Biochemist: The target is a RimK-like ATP-grasp N-terminal domain-containing protein from a Candidatus Bathyarchaeota archaeon, and the binder is a nanobody.

Target sequence: MNYKYAVCAQPLIGHIATYKAFFGKCDSNDEKVNEISKKVYETFKIPICKLHMQHVDGETYLCGLQHLTLEEISPSDISAISSHISAILGRGEFN

Starting nanobody: QVQLQESGGGLVQPGGSLRLSCAASGTIGNILLLGWYRQAPGKERELVASILINGTTLYAESVEGRFTISRDNVKNTLYLQMNSLKPEDTAMYYCRDILGGSWGQGTQVTVSS

The predicted pose of the binder on its target:
Amino acid sequence: MNYKYAVCAQPLIGHIATYKAFFGKCDSNDEKVNEISKKVYETFKIPICKLHMQHVDGETYLCGLQHLTLEEISPSDISAISSHISAILGRGEFN
Amino acid sequence: QVQLQESGGGLVQPGGSLRLSCAASGTIGNILLLGWYRQAPGKERELVASILINGTTLYAESVEGRFTISRDNVKNTLYLQMNSLKPEDTAMYYCRDILGGSWGQGTQVTVSS
Repeated sequence: MNYKYAVCAQPLIGHIATYKAFFGKCDSNDEKVNEISKKVYETFKIPICKLHMQHVDGETYLCGLQHLTLEEISPSDISAISSHISAILGRGEFN
Repeated sequence: QVQLQESGGGLVQPGGSLRLSCAASGTIGNILLLGWYRQAPGKERELVASILINGTTLYAESVEGRFTISRDNVKNTLYLQMNSLKPEDTAMYYCRDILGGSWGQGTQVTVSS
């Protein structure tokens, strides 16, 4: 499934970054990025995707959402997925 | 999305074994996450075993050591070998692409003394 979302209310003058998101979490320390990722997962129930976000004047906006291809999934991504599946199986919490 | 069809369920005594099969309508070798779920009467469906594209297998604590998930990418079939069956294992069993597959009709496993 491929689609894009545009939620920017201002000119495209900010920096656009792309994040791999797994079950509402990104490999990022940015609290706003992870908050957006969580909301996207809760809303659309898409467990694995790329999120495109614009960073402008200390604010972060979702600008697009695309599927993640198998070629884009790294060994560290598989570890993150495995941790989430282990939590579903009742063997631990996935943080 | 490939279609997945469960079979191999039945009635078995405690301590017995069953092998469930999950036949796919197409290629499963490129599916990232395949799994077996079960649903006992009056309970929610629960994941009990998963196999990842890299061959990693993960199991619920309640079945680890007794159940083995495997797949045959040539035959496009997922398996669940269930050994040392207990009455608590009685449930409808479903196989699924965990990341968005449809639910099949399932196959009933009944373990009765």

How does the starting design sit?

Structural biologist: Mostly through leucines, numbered here sequentially along the chain. In CDR1, Leu32 meets target Ile73, and Leu33 meets target Ile81 and Ile85. In CDR2, Leu52 and Leu58 rest on target Ser82, with Leu58 also reaching Ile85. Framework Leu47 touches target Leu89, further along that helix, while CDR3 Leu99 lies against target Phe23, Pro47 and Ile48.

All structures and outcomes here are computed predictions, not laboratory measurements. Each candidate carries substitutions in the nanobody and is compared with the template, the best design so far.

Biochemist: What does Asn30Val + Ile53Phe do?

Structural biologist: It ranks about the same, so the template stays. Val30 in CDR1 only grazes target Leu70, as the asparagine did. In CDR2, Ile53 skimmed target Leu70 and Ile78, whereas the larger Phe53 lies against both and Ile73. Neighboring contacts are gained and lost, which may explain why the ring brings no net benefit.

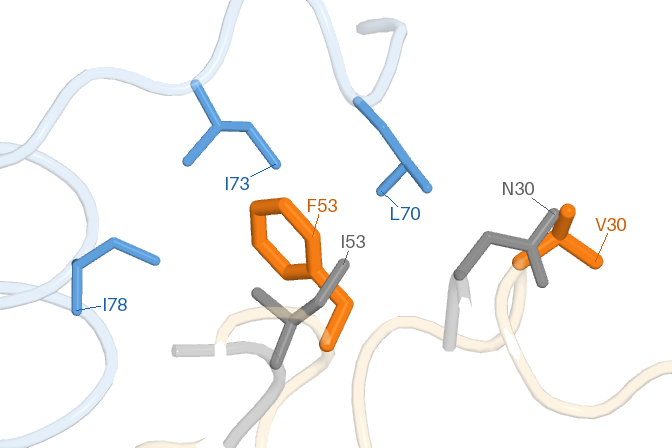
Ile53Phe + Asn30Val near target Leu70, Ile73 and Ile78, with old side chains gray, new ones orange and target residues blue. Each close-up shows one of several predicted models, with close polar atoms joined by dashes; the discussion ignores those that don't recur across predictions.

Biochemist: And Ser50Asp + Leu52Val, both in CDR2?

Structural biologist: That ranks far worse, with no reliable binding pose. Ser50 sat at the edge of target Ile85, and Leu52 rested on target Ser82. A charge beside a nonpolar helix face could be costly, as could a shorter side chain at 52, but the two can't be separated.

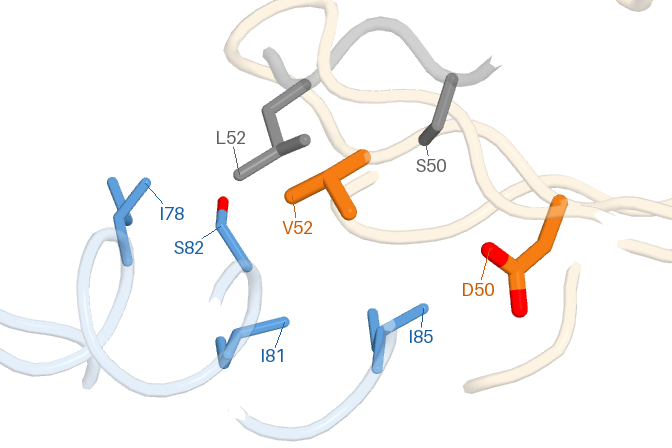
Leu52Val + Ser50Asp beside target Ile78, Ile81, Ser82 and Ile85.

Biochemist: What about Asn54Met alone?

Structural biologist: Predicted affinity decreases sharply, and the nanobody has no dependable placement. Asn54 in CDR2 hardly touched target Ile78, so contacts don't explain this. Asparagine often supports tight turns, and it may be shaping the loop.

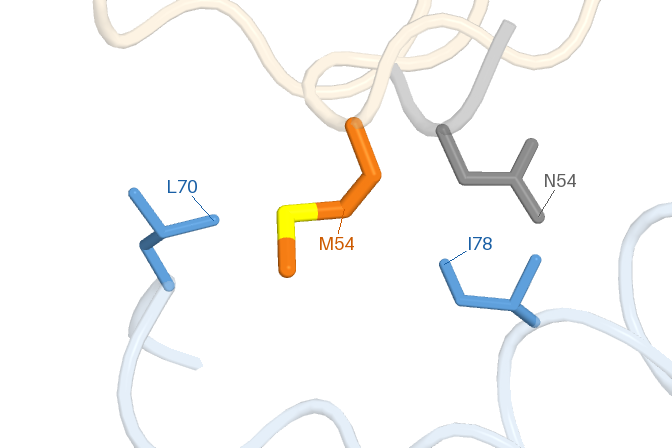
Asn54Met with target Leu70 and Ile78.

Biochemist: How does Asn30Ile fare?

Structural biologist: Far worse in rank, without a trustworthy pose. Asn30 made only glancing contact with target Leu70. Since the similar valine was tolerated alongside Ile53Phe, I can't simply blame branching or hydrophobicity, and the cause is unclear.

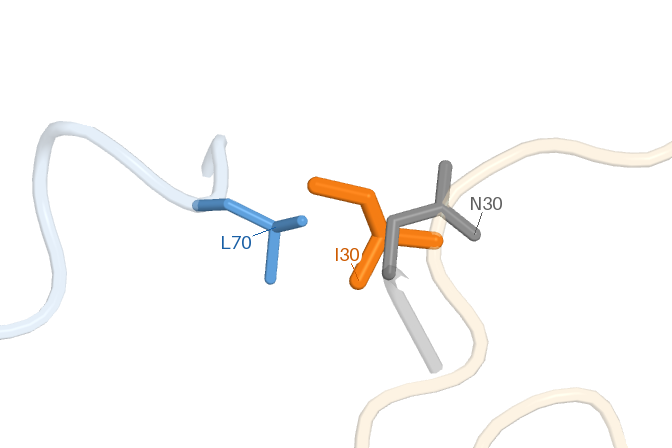
Asn30Ile laid onto the template's pose, near target Leu70.

Biochemist: Suppose we take Asn30Leu + Leu32Glu.

Structural biologist: The predicted effect is strongly negative, and no clear pose emerges. Binder Leu32 lay against target Ile73, and a carboxylate there would probably give up water without finding a partner. Leu30, replacing the asparagine that brushed target Leu70, could also be responsible.

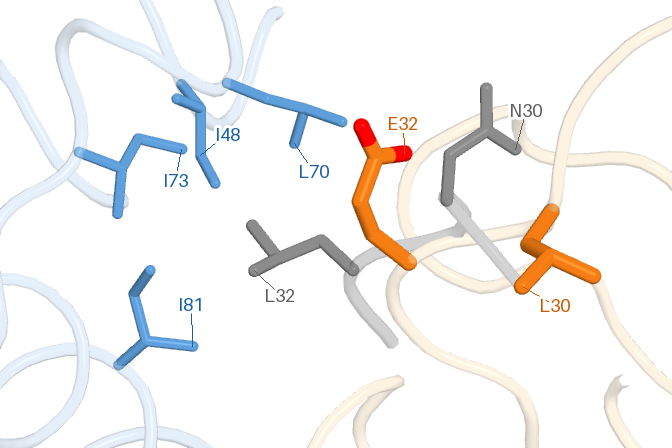
Leu32Glu + Asn30Leu laid onto the template's pose, with target Ile48, Leu70, Ile73 and Ile81.

Biochemist: And Ser50Asn + Leu58Asp?

Structural biologist: It ranks far worse, and the docking becomes uncertain. Binder Leu58 covered target Ser82 and Ile85, and a short, charged aspartate is a poor cover for isoleucine. Asn50 also adds polar bulk where the serine just reached Ile85, so either change might be at fault.

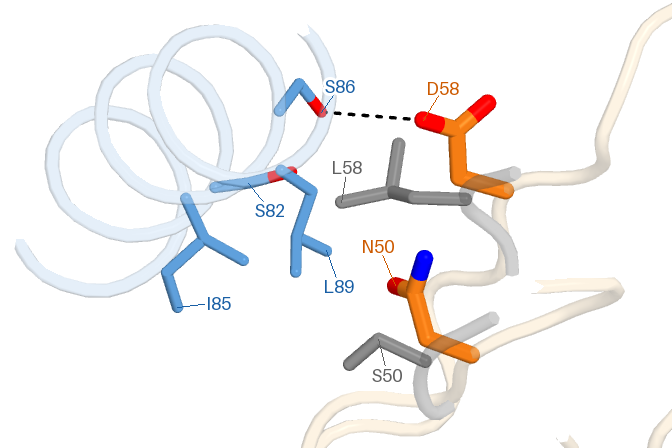
Leu58Asp + Ser50Asn beside target Ser82, Ile85, Ser86 and Leu89.

Biochemist: What happens with Asn30Arg?

Structural biologist: Predicted affinity increases. Where the asparagine only grazed target Leu70, Arg30 lies along it and forms a salt bridge with target Glu71. Arginine seems suited to this edge of the nonpolar patch, offering a hydrocarbon stem to the leucine and a positive tip to the glutamate. This becomes the template.

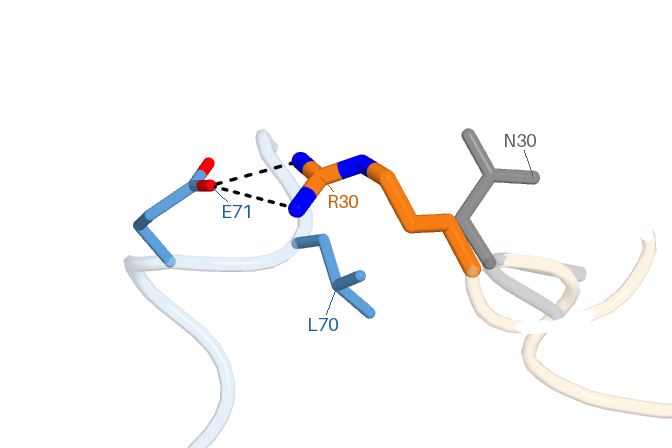
Asn30Arg with target Leu70 and Glu71.

Biochemist: On that template, what does Leu52Glu + Ile53Ser give?

Structural biologist: A large negative predicted effect, with no convincing pose. In the template, Leu52 contacts target Ser82 and Ile53 contacts target Leu70. Swapping both for polar residues probably leaves CDR2 little to offer the nearby target isoleucines and leucine, though neither change is isolated.

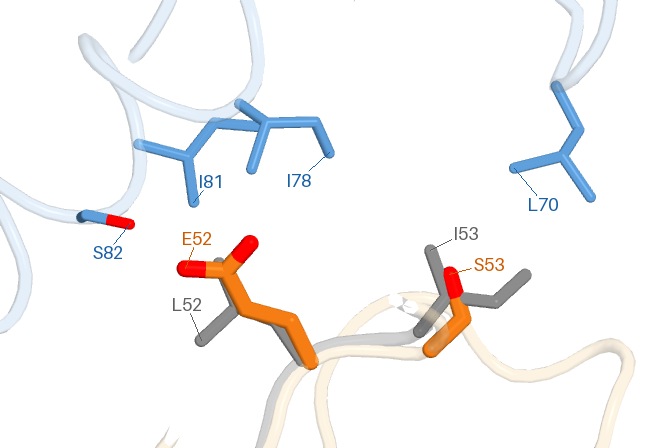
Leu52Glu + Ile53Ser laid onto the template's pose, near target Leu70, Ile78, Ile81 and Ser82.

Biochemist: How about Leu33Tyr?

Structural biologist: This ranks far worse and yields no reliable pose. Binder Leu33 fitted against target Ile81 and Ile85, one helical turn apart. My inference is that a long, rigid ring with a hydroxyl doesn't fit that space.

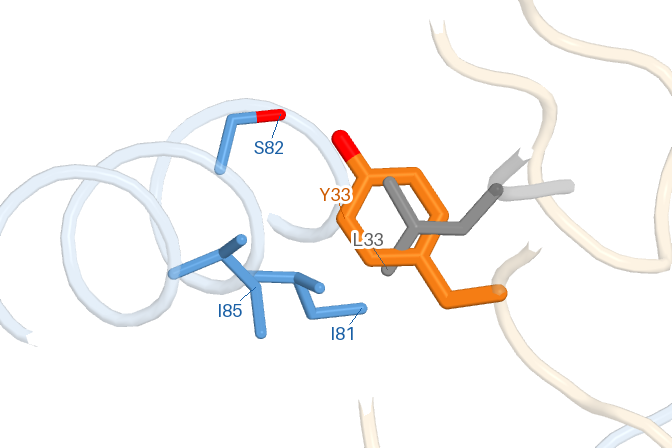
Leu33Tyr beside target Ile81, Ser82 and Ile85.

Biochemist: And Leu32Phe + Ser50Leu?

Structural biologist: Predicted affinity decreases greatly, leaving the binding mode unresolved. Leu32 touched target Ile73, while Ser50 lay just within reach of target Ile85 and Leu89. Both replacements are nonpolar but larger, so crowding at either site is plausible.

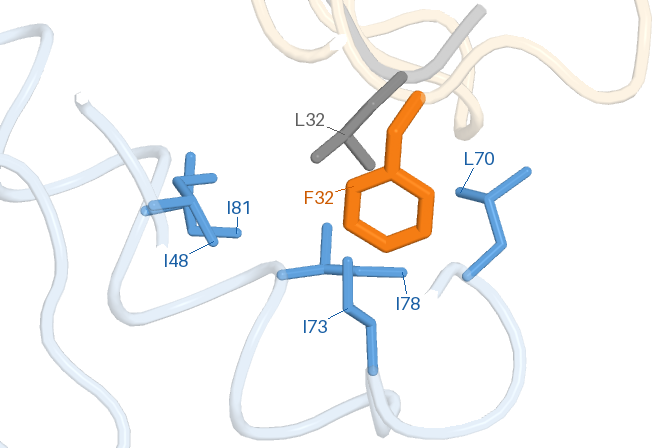
Leu32Phe among target Ile48, Leu70, Ile73, Ile78 and Ile81.

Biochemist: What comes of Leu58Gln + Leu99Phe?

Structural biologist: It ranks better. Gln58 keeps the leucine's contact with target Ile85 and adds hydrogen bonds to the side chain and backbone of target Ser82. Phe99 still touches target Ile48, but trades Phe23 and Pro47 for Leu68, Thr69, Leu70 and Ile73, a largely nonpolar surface that should suit a ring.

Binder Leu32 and Leu52 also reach target Ile78, and binder Leu47 reaches Ile85, although Arg30 slips off target Leu70. This comparison can't divide the credit, and both substitutions enter the template.

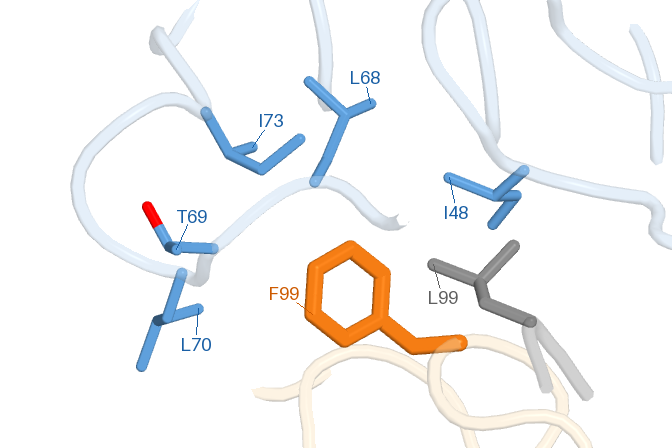
Leu99Phe with target Ile48, Leu68, Thr69, Leu70 and Ile73, the old binder laid onto the new pose.

Biochemist: What about Ile98Leu, next door in CDR3?

Structural biologist: The predicted effect is neutral, and the template keeps isoleucine. Ile98 touches target Phe23 and Pro47, while Leu98 retains only Phe23. A nonpolar side chain of the same size apparently serves about as well.

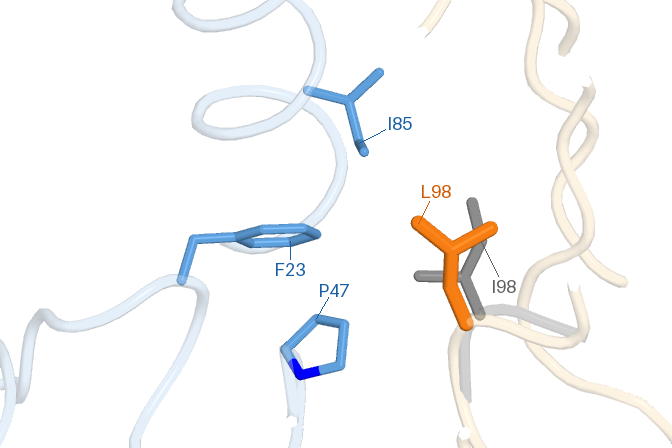
Ile98Leu near target Phe23, Pro47 and Ile85.

Biochemist: And Leu33Met + Gln58Glu?

Structural biologist: Far worse in rank, with no settled pose. Glutamate has glutamine's shape, but it can't donate a hydrogen bond to the backbone of target Ser82, and it brings a charge near target Ile85. Met33 also replaces the leucine on Ile85 with a more flexible chain, so the cause remains ambiguous.

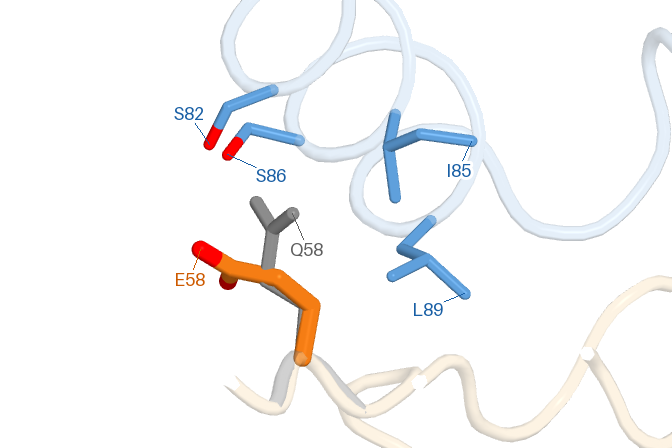
Gln58Glu laid onto the template's pose, with target Ser82, Ile85, Ser86 and Leu89.

Biochemist: How does Gln58Leu + Ile98Tyr compare?

Structural biologist: Its predicted effect is heavily negative. Leu58 touches target Ser82 and Ile85 but can't make the glutamine's hydrogen bonds. Tyr98 keeps target Phe23 and exchanges Pro47 for Ile85. Arg30 regains target Leu70, but binder Leu47 leaves Ile85 and Ile88, and Leu52 leaves Ile78. Either substitution could be loosening the hold on the helix.

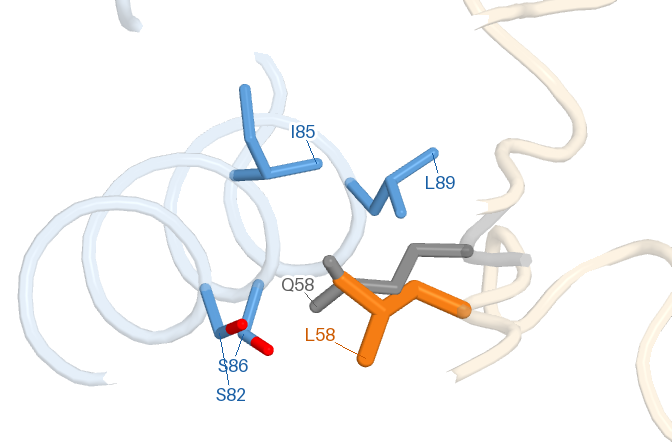
Gln58Leu beside target Ser82, Ile85, Ser86 and Leu89.

Biochemist: What does Arg96Ser + Ile98Leu do?

Structural biologist: It ranks worse. Arg96 in CDR3 leaned on target Pro47, whereas the short serine makes no lasting contact. Leu98 again keeps only target Phe23, and binder Leu52 loses target Ile78. Because Ile98Leu alone was neutral, losing the arginine's reach is the likely cause.

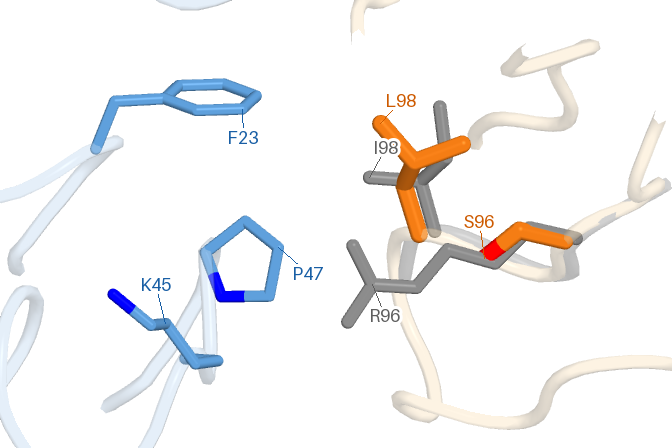
Ile98Leu + Arg96Ser with target Phe23, Lys45 and Pro47.

Biochemist: And Ile98Lys?

Structural biologist: Predicted affinity decreases steeply. Lys98 gives up target Phe23 and Pro47 without finding a stable partner. The nanobody shifts, with its Leu32 leaving target Ile78 and its Leu47 leaving Ile85 and Ile88. Position 98 seems to be a nonpolar anchor that a charged side chain can't replace.

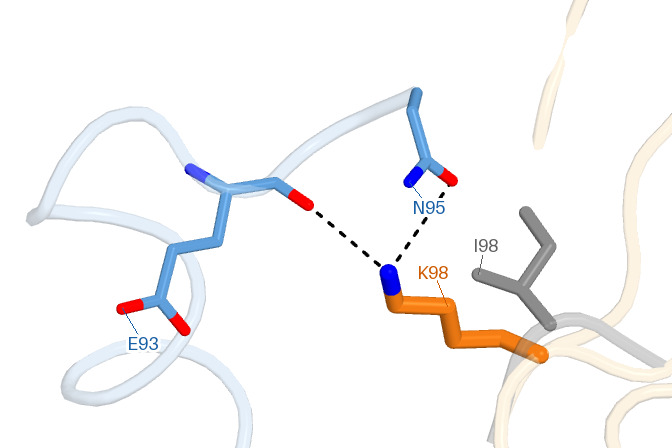
Ile98Lys with target Glu93 and Asn95, the old binder laid onto the new pose.

Biochemist: Back in CDR2, what about Leu52Phe + Ile53Leu?

Structural biologist: The predicted effect is positive. Phe52 keeps the leucine's contacts with target Ile78 and Ser82 and adds Ile81. Leu53 touches target Leu70 more lightly than the isoleucine did, while Arg30 settles back onto it. Broader coverage of the helix by the ring is a plausible explanation, but only the pair is assessed, and both join the template.

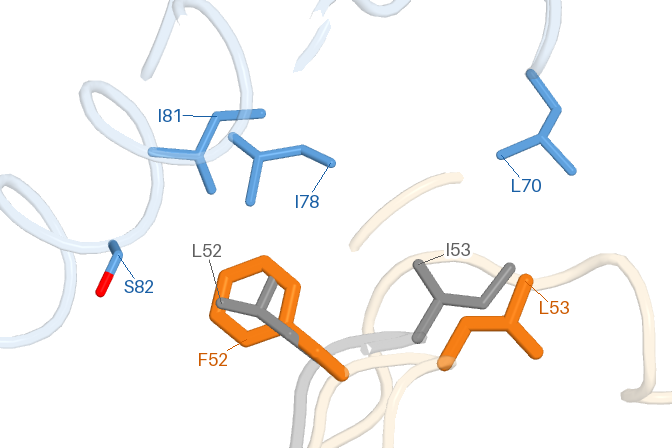
Leu52Phe + Ile53Leu with target Leu70, Ile78, Ile81 and Ser82.

Biochemist: What does Gln58Leu do by itself?

Structural biologist: It ranks far worse. In this template, Gln58 hydrogen bonds to target Ser86 as well as Ser82, and leucine keeps only nonpolar contact with Ser82 and Ile85. The pose moves: binder Ile98 picks up target Phe94, and Phe99 picks up Phe23 and Ile81, but binder Leu32 loses Ile73 and Ile78, and Leu47 loses Ile85. Glutamine therefore matters here, probably because its directional bonds keep the nanobody aligned on the helix.

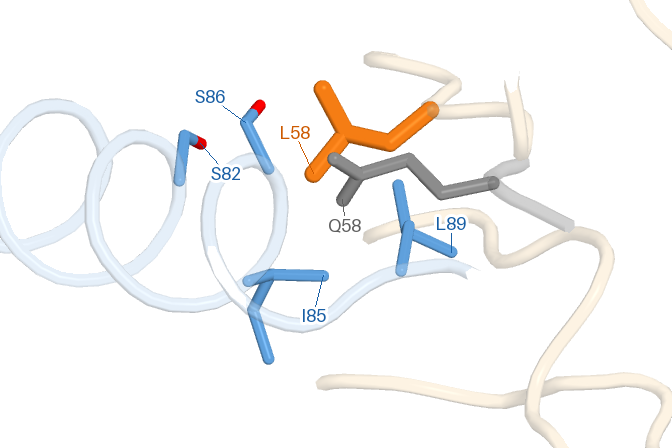
Gln58Leu next to target Ser82, Ile85, Ser86 and Leu89.

Biochemist: And Leu53Phe + Ser102Ala?

Structural biologist: Predicted affinity decreases substantially. Phe53 spreads over target Leu70, Ile73 and Ile78, where leucine only skimmed Leu70, and Ala102 in CDR3 drops the serine's faint contact with target Met1. The nanobody shifts and gains some contacts, but its Leu32 leaves target Ile78 and its Leu47 leaves Ile85 and Ile88. Phe53 was tolerated in an earlier candidate, so any penalty from it may depend on its new neighbors, and Ala102 can't be ruled out.

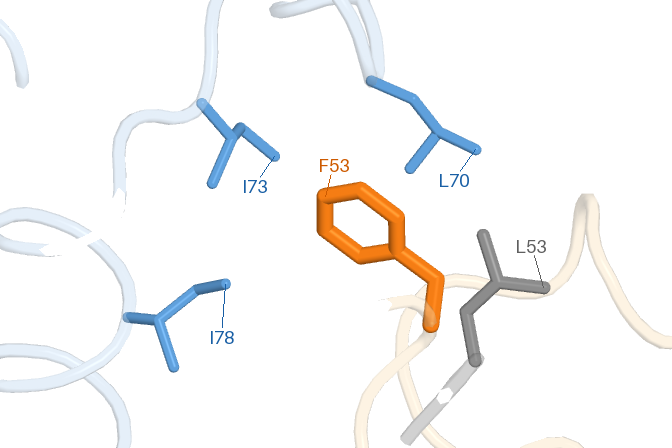
Leu53Phe with target Leu70, Ile73 and Ile78.

Biochemist: Which design comes out best overall?

Structural biologist: The one carrying Asn30Arg + Leu52Phe + Ile53Leu + Leu58Gln + Leu99Phe. It ranks far better than the start, and its interface is predicted with confidence.

Final nanobody: QVQLQESGGGLVQPGGSLRLSCAASGTIGRILLLGWYRQAPGKERELVASIFLNGTTQYAESVEGRFTISRDNVKNTLYLQMNSLKPEDTAMYYCRDIFGGSWGQGTQVTVSS

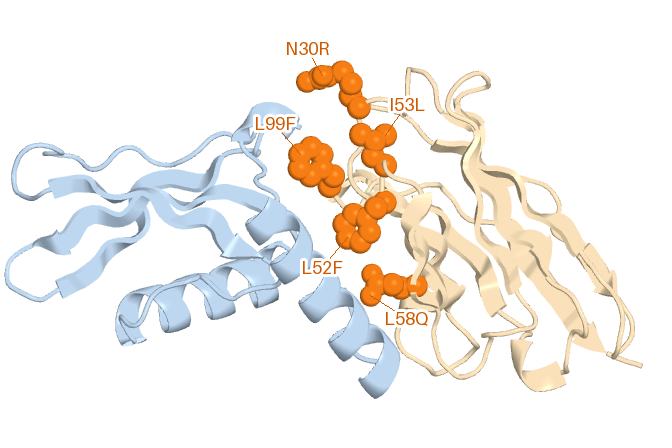
The whole final complex, with the target pale blue, the binder pale orange and side chains that differ from the start as orange spheres.

Biochemist: So what does this target want from a binder?

Structural biologist: The predictions favor a closely fitted nonpolar core. Binder Leu32, Leu33, Leu47 and an aromatic Phe52 cover the target's helical surface, from Leu70 and Ile73 through Ile78, Ile81 and Ile85 to Ile88 and Leu89. Binder Phe99 spans target Ile48 and the stretch from Leu68 to Ile73, while isoleucine or leucine at 98 meets target Phe23.

They also favor long polar side chains with specific partners. Binder Arg30 pairs with target Glu71, and Gln58 hydrogen bonds to target Ser82 and Ser86. Binder Arg96 rests on target Pro47 and bonds to the backbone at Lys45 and Asn95, while framework Arg45 lies against target Phe94.

In the binder, they argue against isoleucine at 30, tyrosine at 33, methionine at 54, lysine at 98, a return to leucine at 58 and probably a shorter residue at 96. Acidic residues at 32, 50, 52 or 58, and anything larger than serine at 50, also look risky, though that evidence comes only from paired substitutions. Extra contact at one position is not favored when it pulls the rest of the nanobody out of place.